Researcher: The target is a DNA-binding protein from Actinomycetes: MTTTVIARKWHTTAEVAQMLGYGLSKTKMLVLTGEIRSIKDGRNRRILPRWVDEYVERLAREAEEQWSA

The starting nanobody, numbered sequentially like the target, is: QVQLVESGGGMVQPGGSLRLSCAASGFTISSYDMSWVRRAPGKGPEWVSTIDGRLGSIDYADSVKGRFTISRDNAKNTLYLQMNSLKPEDTALYYCVKVGLGGVDDDDYWGQGTQVTVSS

Predicted structure:
Amino acid sequence: MTTTVIARKWHTTAEVAQMLGYGLSKTKMLVLTGEIRSIKDGRNRRILPRWVDEYVERLAREAEEQWSA
Amino acid sequence: QVQLVESGGGMVQPGGSLRLSCAASGFTISSYDMSWVRRAPGKGPEWVSTIDGRLGSIDYADSVKGRFTISRDNAKNTLYLQMNSLKPEDTALYYCVKVGLGGVDDDDYWGQGTQVTVSS
């Protein structure tokens, strides 16, 4: 498995789990709830890179809000 | 065919405990990832906890870690959520979810939910 130069248009749930340092089960559920945005393509889910970024940015924003509360 | 029936919700004071049950029929719970998801009034769904069907691995949302415990009884085909040290922010409708594997006839399935209300 290469740590690759290929720029994918879509990520799988497993790839997103690796990107975030999460377990697969947690990532599946975040996708299911829409906390990580996805589209369903038959038996697969596809996640745009920017939807992962949006999730991370939302977590950062929420953490910053707790610091101010 | 597939049925998920949640129970065990109710009204409780902060610091209290509740145990939710989800009786499943039409499938074997140990064959699927099973989850608890909650929806507070006016908010979108929030993942709470998952037990992996194949490996039995368990994970929790940070907001409940250390306070909630997911478990299952395969002989009764039932999923549980033990909720301790409850807070007002835990107030929500709690859903049991069968996580589908994909495909036309294997979608995610949600129960009707059981209401948990934490208020002083």

Modeller: All structures and binding effects here are computed estimates that only experiments could confirm.

Researcher: Would T50N, D59Q and G102Y strengthen the binder's grip?

Modeller: No, they weaken the predicted grip. The first two sit in the CDR2 loop, the third in CDR3. Neither design docks reliably, so contacts cannot explain it.

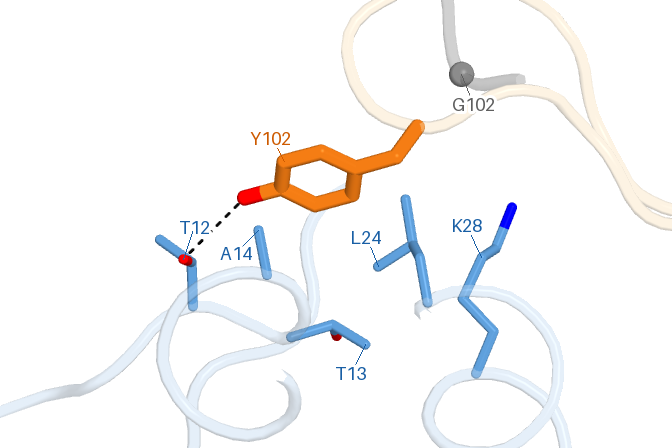
G102Y near target T13, L24 and K28, with the old binder overlaid on the new pose, old side chain gray, new orange and target residues blue. These views use one predicted model apiece and draw its polar contacts as dashes; the text counts only contacts that most of the models share.

Researcher: Where does the D59N, D107L variant land relative to the start?

Modeller: Below it, as predicted binding goes. CDR2 and CDR3 each lose a negative charge, but the pose remains too uncertain to interpret.

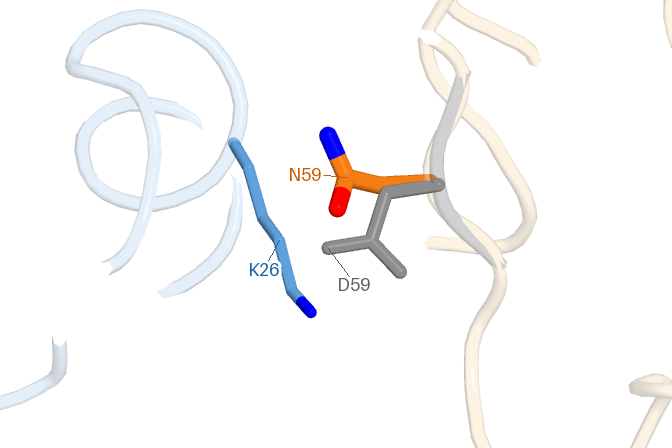
D59N beside target K26, with the binders overlaid.

Researcher: Give a verdict on V104D with D106Y: tighter, looser or the same?

Modeller: Tighter, in the prediction, and a credible pose emerges. In CDR3, D104's backbone hydrogen-bonds to target K28, and the residue rests against target N44, while Y106 meets target R43. Either replacement could be responsible, and both enter the working design.

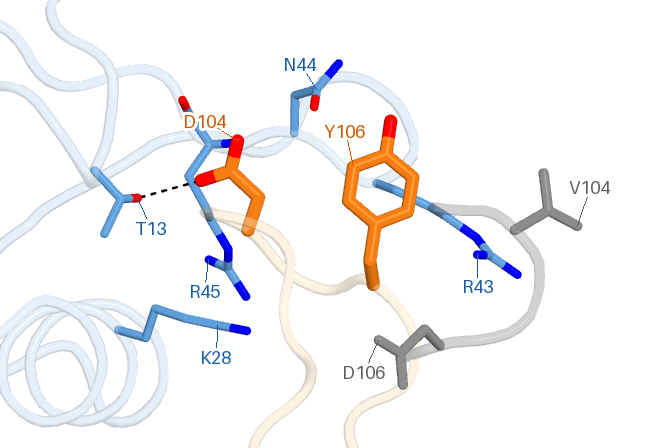
V104D and D106Y near target K28, R43 and N44, with the binders overlaid.

Researcher: With D52T, D59E and G100N, is the binder stronger or weaker?

Modeller: Predicted to be far stronger, so all three carry forward. The longer E59 trades a salt bridge with target K26 for packing and a hydrogen bond to its backbone. T52 only grazes target S25, and position 100 loses its backbone bond to target K28. Binder Y106 and D107 gain packing against target T13 and R43, respectively. No single replacement can take the credit.

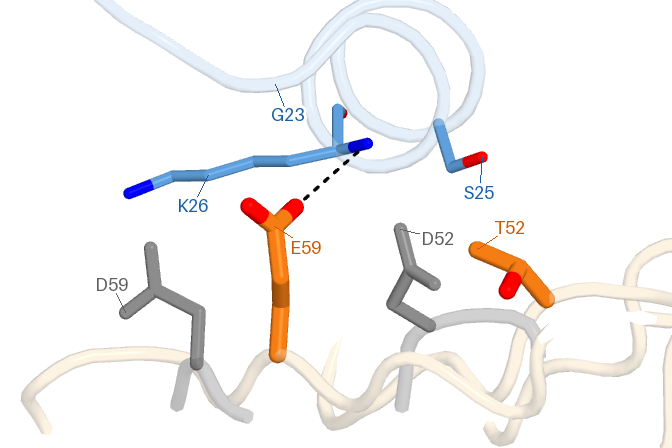
D59E and D52T near target G23, S25 and K26.

Researcher: What's the binding verdict on N100F, Y106R and D108S?

Modeller: Unfavorable: weaker predicted binding. Y106 hydrogen-bonds to target T13 and nestles among target K28, L32 and R45. Arginine instead brings positive charge near target R43, probably repelling it, and binder D105's salt bridge there disappears.

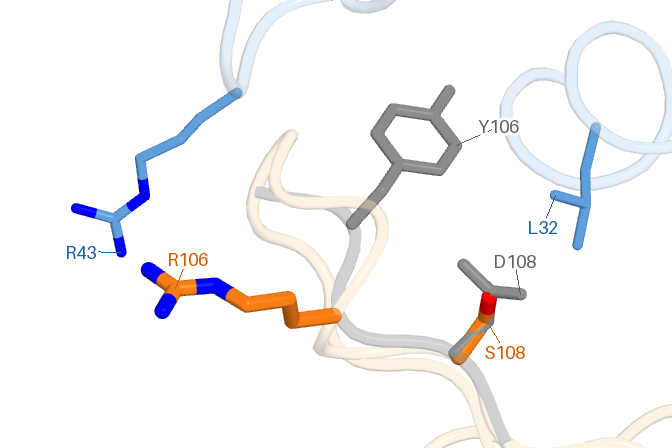
Y106R and D108S near target L32 and R43, with the binders overlaid.

Researcher: Would D104I, Y106D and D107N strengthen the grip?

Modeller: No, the modelled grip is much weaker. D106 pairs with target K40, but that apparently cannot repay losing the tyrosine's packing and D104's contacts with target T12 and T13.

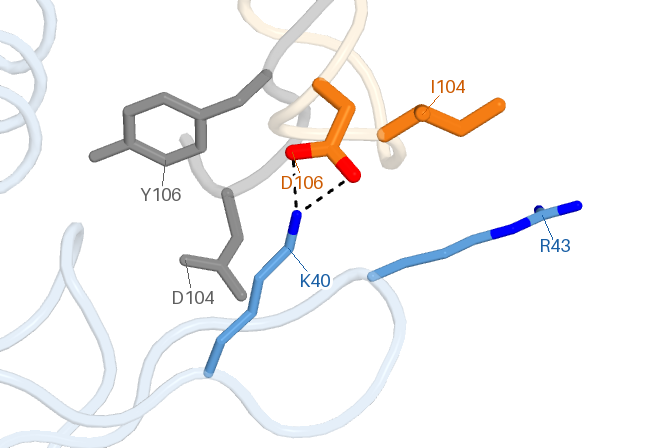
Y106D and D104I near target K40 and R43, with the binders overlaid.

Researcher: Where does E59D with G103I land against the working design?

Modeller: Far below it in the predictions. D59 forms a salt bridge with target K26, but I103 merely brushes target R43. Binder G102 loses its backbone bond to target K28 and binder Y106 loses some packing, suggesting that CDR3 sits less well.

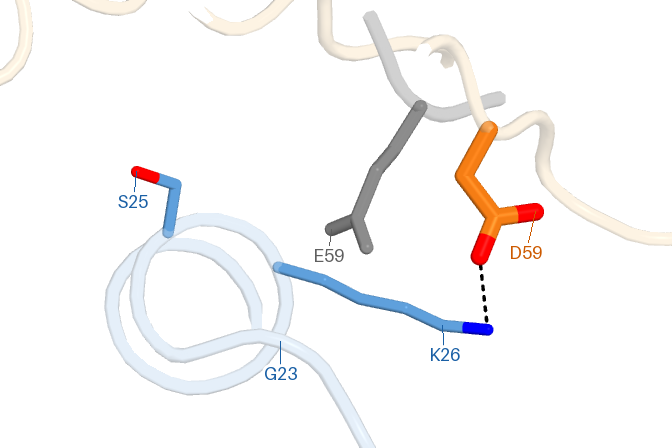
E59D near target G23, S25 and K26.

Researcher: Tighter, looser or the same with E59A, D104F and D107R?

Modeller: Much looser, as computed. The pose shifts, A59 scarcely reaches target K26, and F104 and R107 find no stable partners. Removing three acids probably suits this positively charged surface poorly.

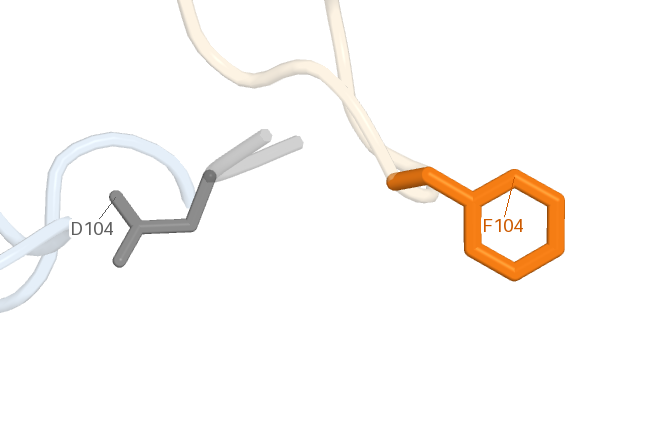
D104F with the binders overlaid and no target residue close enough to draw.

Researcher: Would you call the E59D, D108G variant stronger or weaker?

Modeller: Neither; predicted binding is comparable, and the working design stays. Packing against target K26 and L32 fades, while binder D107 leaves target R43 for a salt bridge with target R45, perhaps compensating.

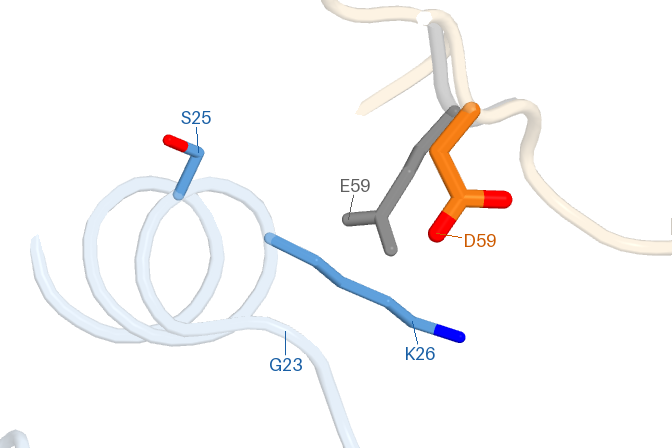
E59D beside target S25 and K26.

Researcher: What's the verdict on D33L, D105Y and Y106D?

Modeller: Unfavorable: far weaker expected binding, with no dependable pose. The replacements remove CDR1's hydrogen-bond partner for target S25, the acid paired with target R43, and the well-packed Y106. Any of these could matter.

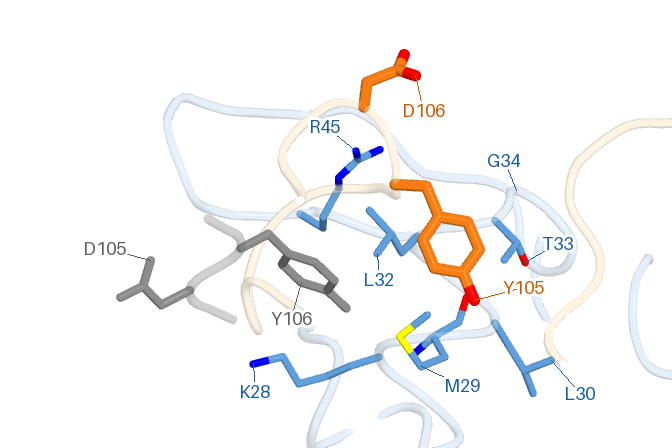
Y106D and D105Y laid onto the earlier pose, near target K28, L32 and R45.

Researcher: Would G103F and Y106V improve the grip?

Modeller: No, the predicted grip weakens greatly. F103 only skims target K28, and V106 keeps just the K28 contact from tyrosine's network. Valine lacks the reach and hydroxyl that this site seems to favor.

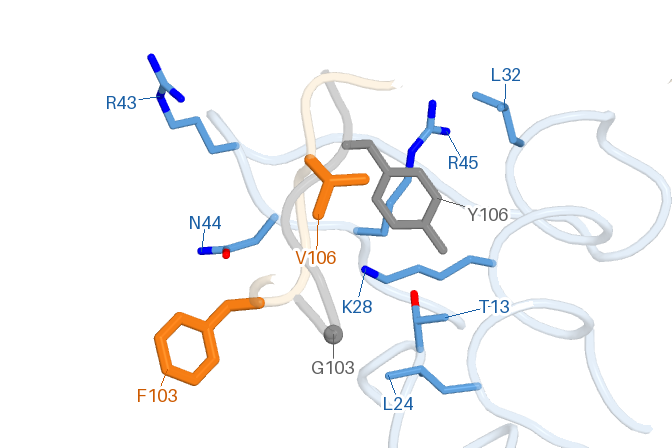
Y106V and G103F near target T13, L24, K28 and L32.

Researcher: Where does the T52D, G103I, D108G variant land?

Modeller: Above the working design in predicted binding, so it takes over. The restored D52 hydrogen-bonds to target S25, and I103 makes hydrophobic contact with L24 on a target helix. G108 gives up packing on target L32, while binder D107 again bridges to target R45. G103I also appears in a much poorer earlier variant, so its value may depend on accompanying replacements.

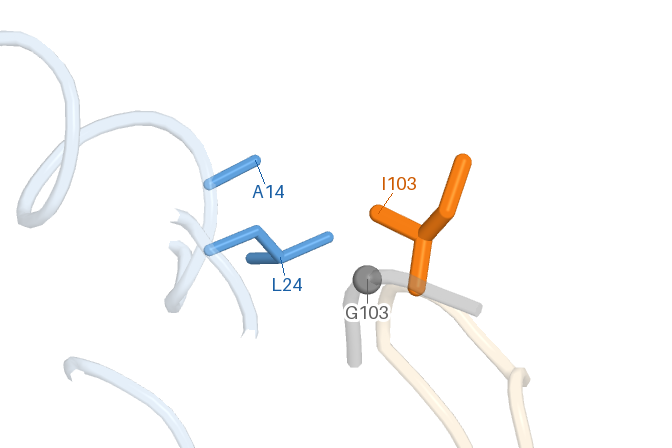
G103I near target A14 and L24.

Researcher: Your verdict on I103Y, D105Y and Y106E: tighter, looser or the same?

Modeller: Far looser, by prediction. E106 keeps the hydrogen bond to target T13 and pairs with target R45, but loses target L32. Packing on target L24 and the salt bridge to target R43 also go, plausibly outweighing the new pairing.

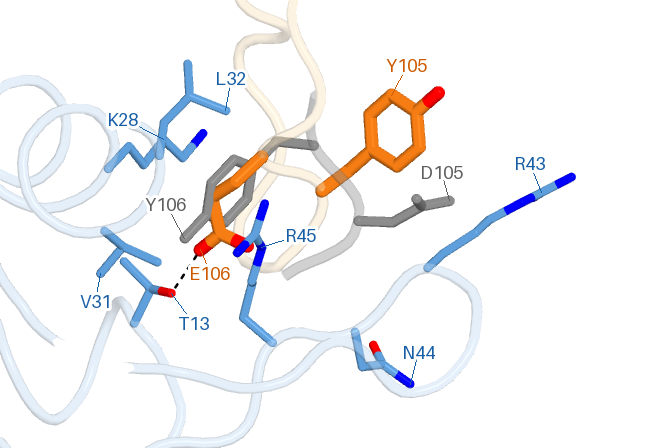
Y106E and D105Y near target T13, K28, R43 and R45.

Researcher: If N100R, G102A and D105G are made, is the result stronger or weaker?

Modeller: Much weaker in the model, without a trustworthy pose. In the working design, the backbones of N100 and G102 both bond to target K28. Adding positive charge nearby, restricting the glycine's flexibility or removing target R43's acidic partner could each hurt.

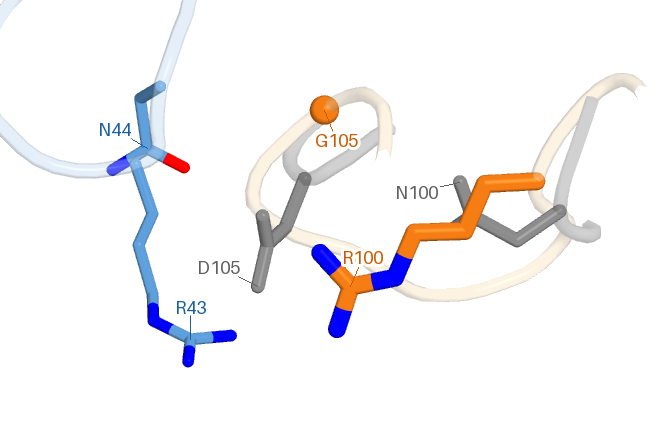
N100R and D105G laid onto the earlier pose, with target R43 and N44.

Researcher: What's the binding verdict on S35W, V99Y and G108I?

Modeller: Unfavorable: far weaker computed binding, and no reliable placement. Binder S35 and V99 already fit against the target's helical M29 and L32, respectively, so larger side chains may not have room.

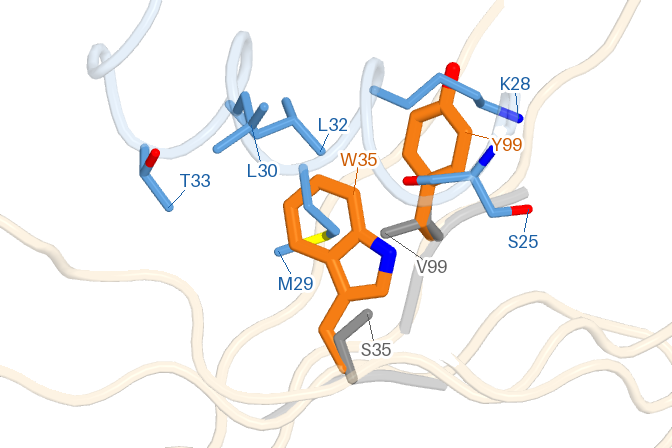
V99Y and S35W laid onto the earlier pose, near target M29 and L32.

Researcher: Would E59W and D104H strengthen the grip?

Modeller: No, they are predicted to weaken it. Position 59 moves from target K26 to S25, and H104 gives up target T12 for glancing contacts. Losing two acids may also reduce attraction to this basic surface.

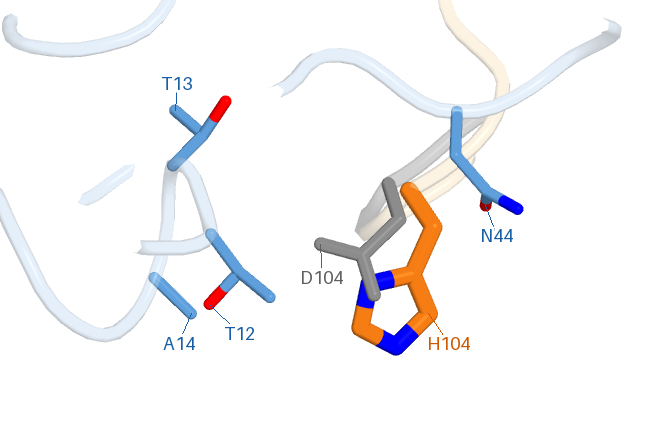
D104H near target T12, T13 and N44.

Researcher: Where do S35G, Y106D and D107Y land relative to the working design?

Modeller: Far below it, as modelled. G35 hardly reaches target M29. D106 pairs with target R45 but lacks the ring's broad packing, and Y107 leans on target K40 without aspartate's salt bridges to K40 and R45.

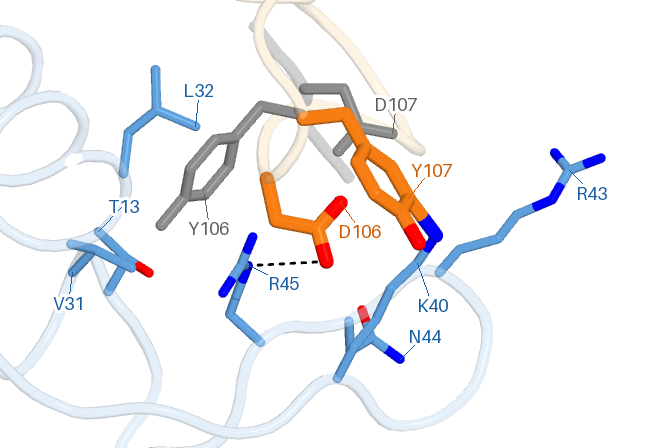
Y106D and D107Y near target T13, L32, K40 and R45.

Researcher: Is binding tighter, looser or the same with D107Y and G108A?

Modeller: Much looser in the prediction, with the pose uncertain. Losing D107's two salt bridges is a plausible cause, though alanine at 108 could also constrain the loop.

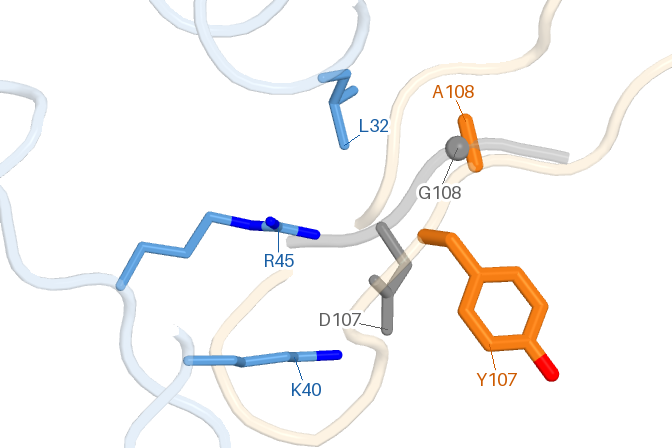
D107Y and G108A laid onto the earlier pose, near target L32, K40 and R45.

Researcher: Would I103D, D105W and Y106D make a stronger or weaker binder?

Modeller: Weaker, the predictions say. The new residues make backbone hydrogen bonds to target K28, K40 and R45. These apparently do not offset losing the packing of I103 and Y106, D105's salt bridge, and the backbone bonds of binder N100 and G102.

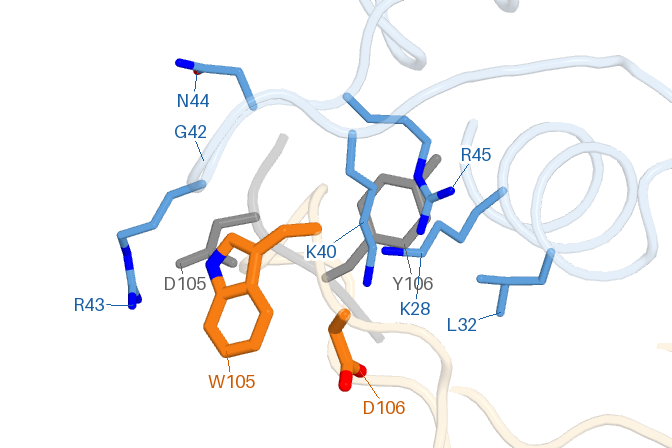
Y106D and D105W near target K28, K40, R43 and R45.

Researcher: Which design is best overall?

Modeller: The one from round twelve, predicted to bind far better than the start, with a confident interface. It carries D59E, G100N, G103I, V104D, D106Y and D108G: QVQLVESGGGMVQPGGSLRLSCAASGFTISSYDMSWVRRAPGKGPEWVSTIDGRLGSIEYADSVKGRFTISRDNAKNTLYLQMNSLKPEDTALYYCVKVNLGIDDYDGYWGQGTQVTVSS

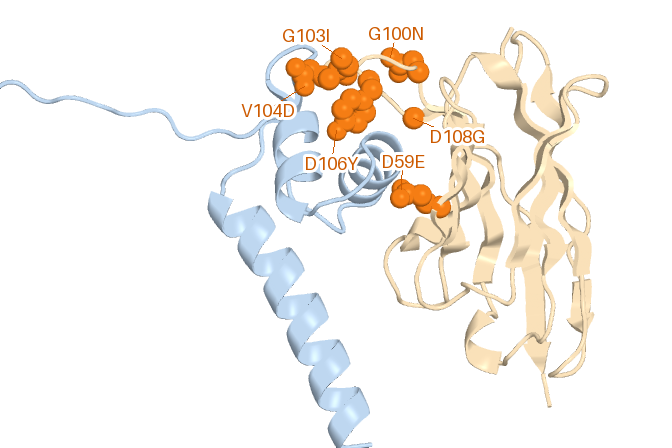
The final complex, with the target pale blue, the binder pale orange and side chains that differ from the start as orange spheres.

Researcher: What does this target want from a binder?

Modeller: The predictions favor a CDR3 with tyrosine amid acids. Y106 spans target T13, K28, L32 and R45, while D104 meets target T12, D105 pairs with target R43, and D107 with target K40 and R45. I103 covers target L24, and the backbones of N100 and G102 hold target K28.

Elsewhere, they favor acidic binder D33, D52 and E59 around target S25, K26 and K28, and compact binder S35, V97 and V99 against target M29 and L32. Framework V37, P45 and W47 add nonpolar packing along the target helix.

Since replacements come in groups, individual preferences remain inferences. Still, the predictions argue against replacing Y106, stripping the acids around it, adding arginine to CDR3, or crowding binder positions 35 and 99.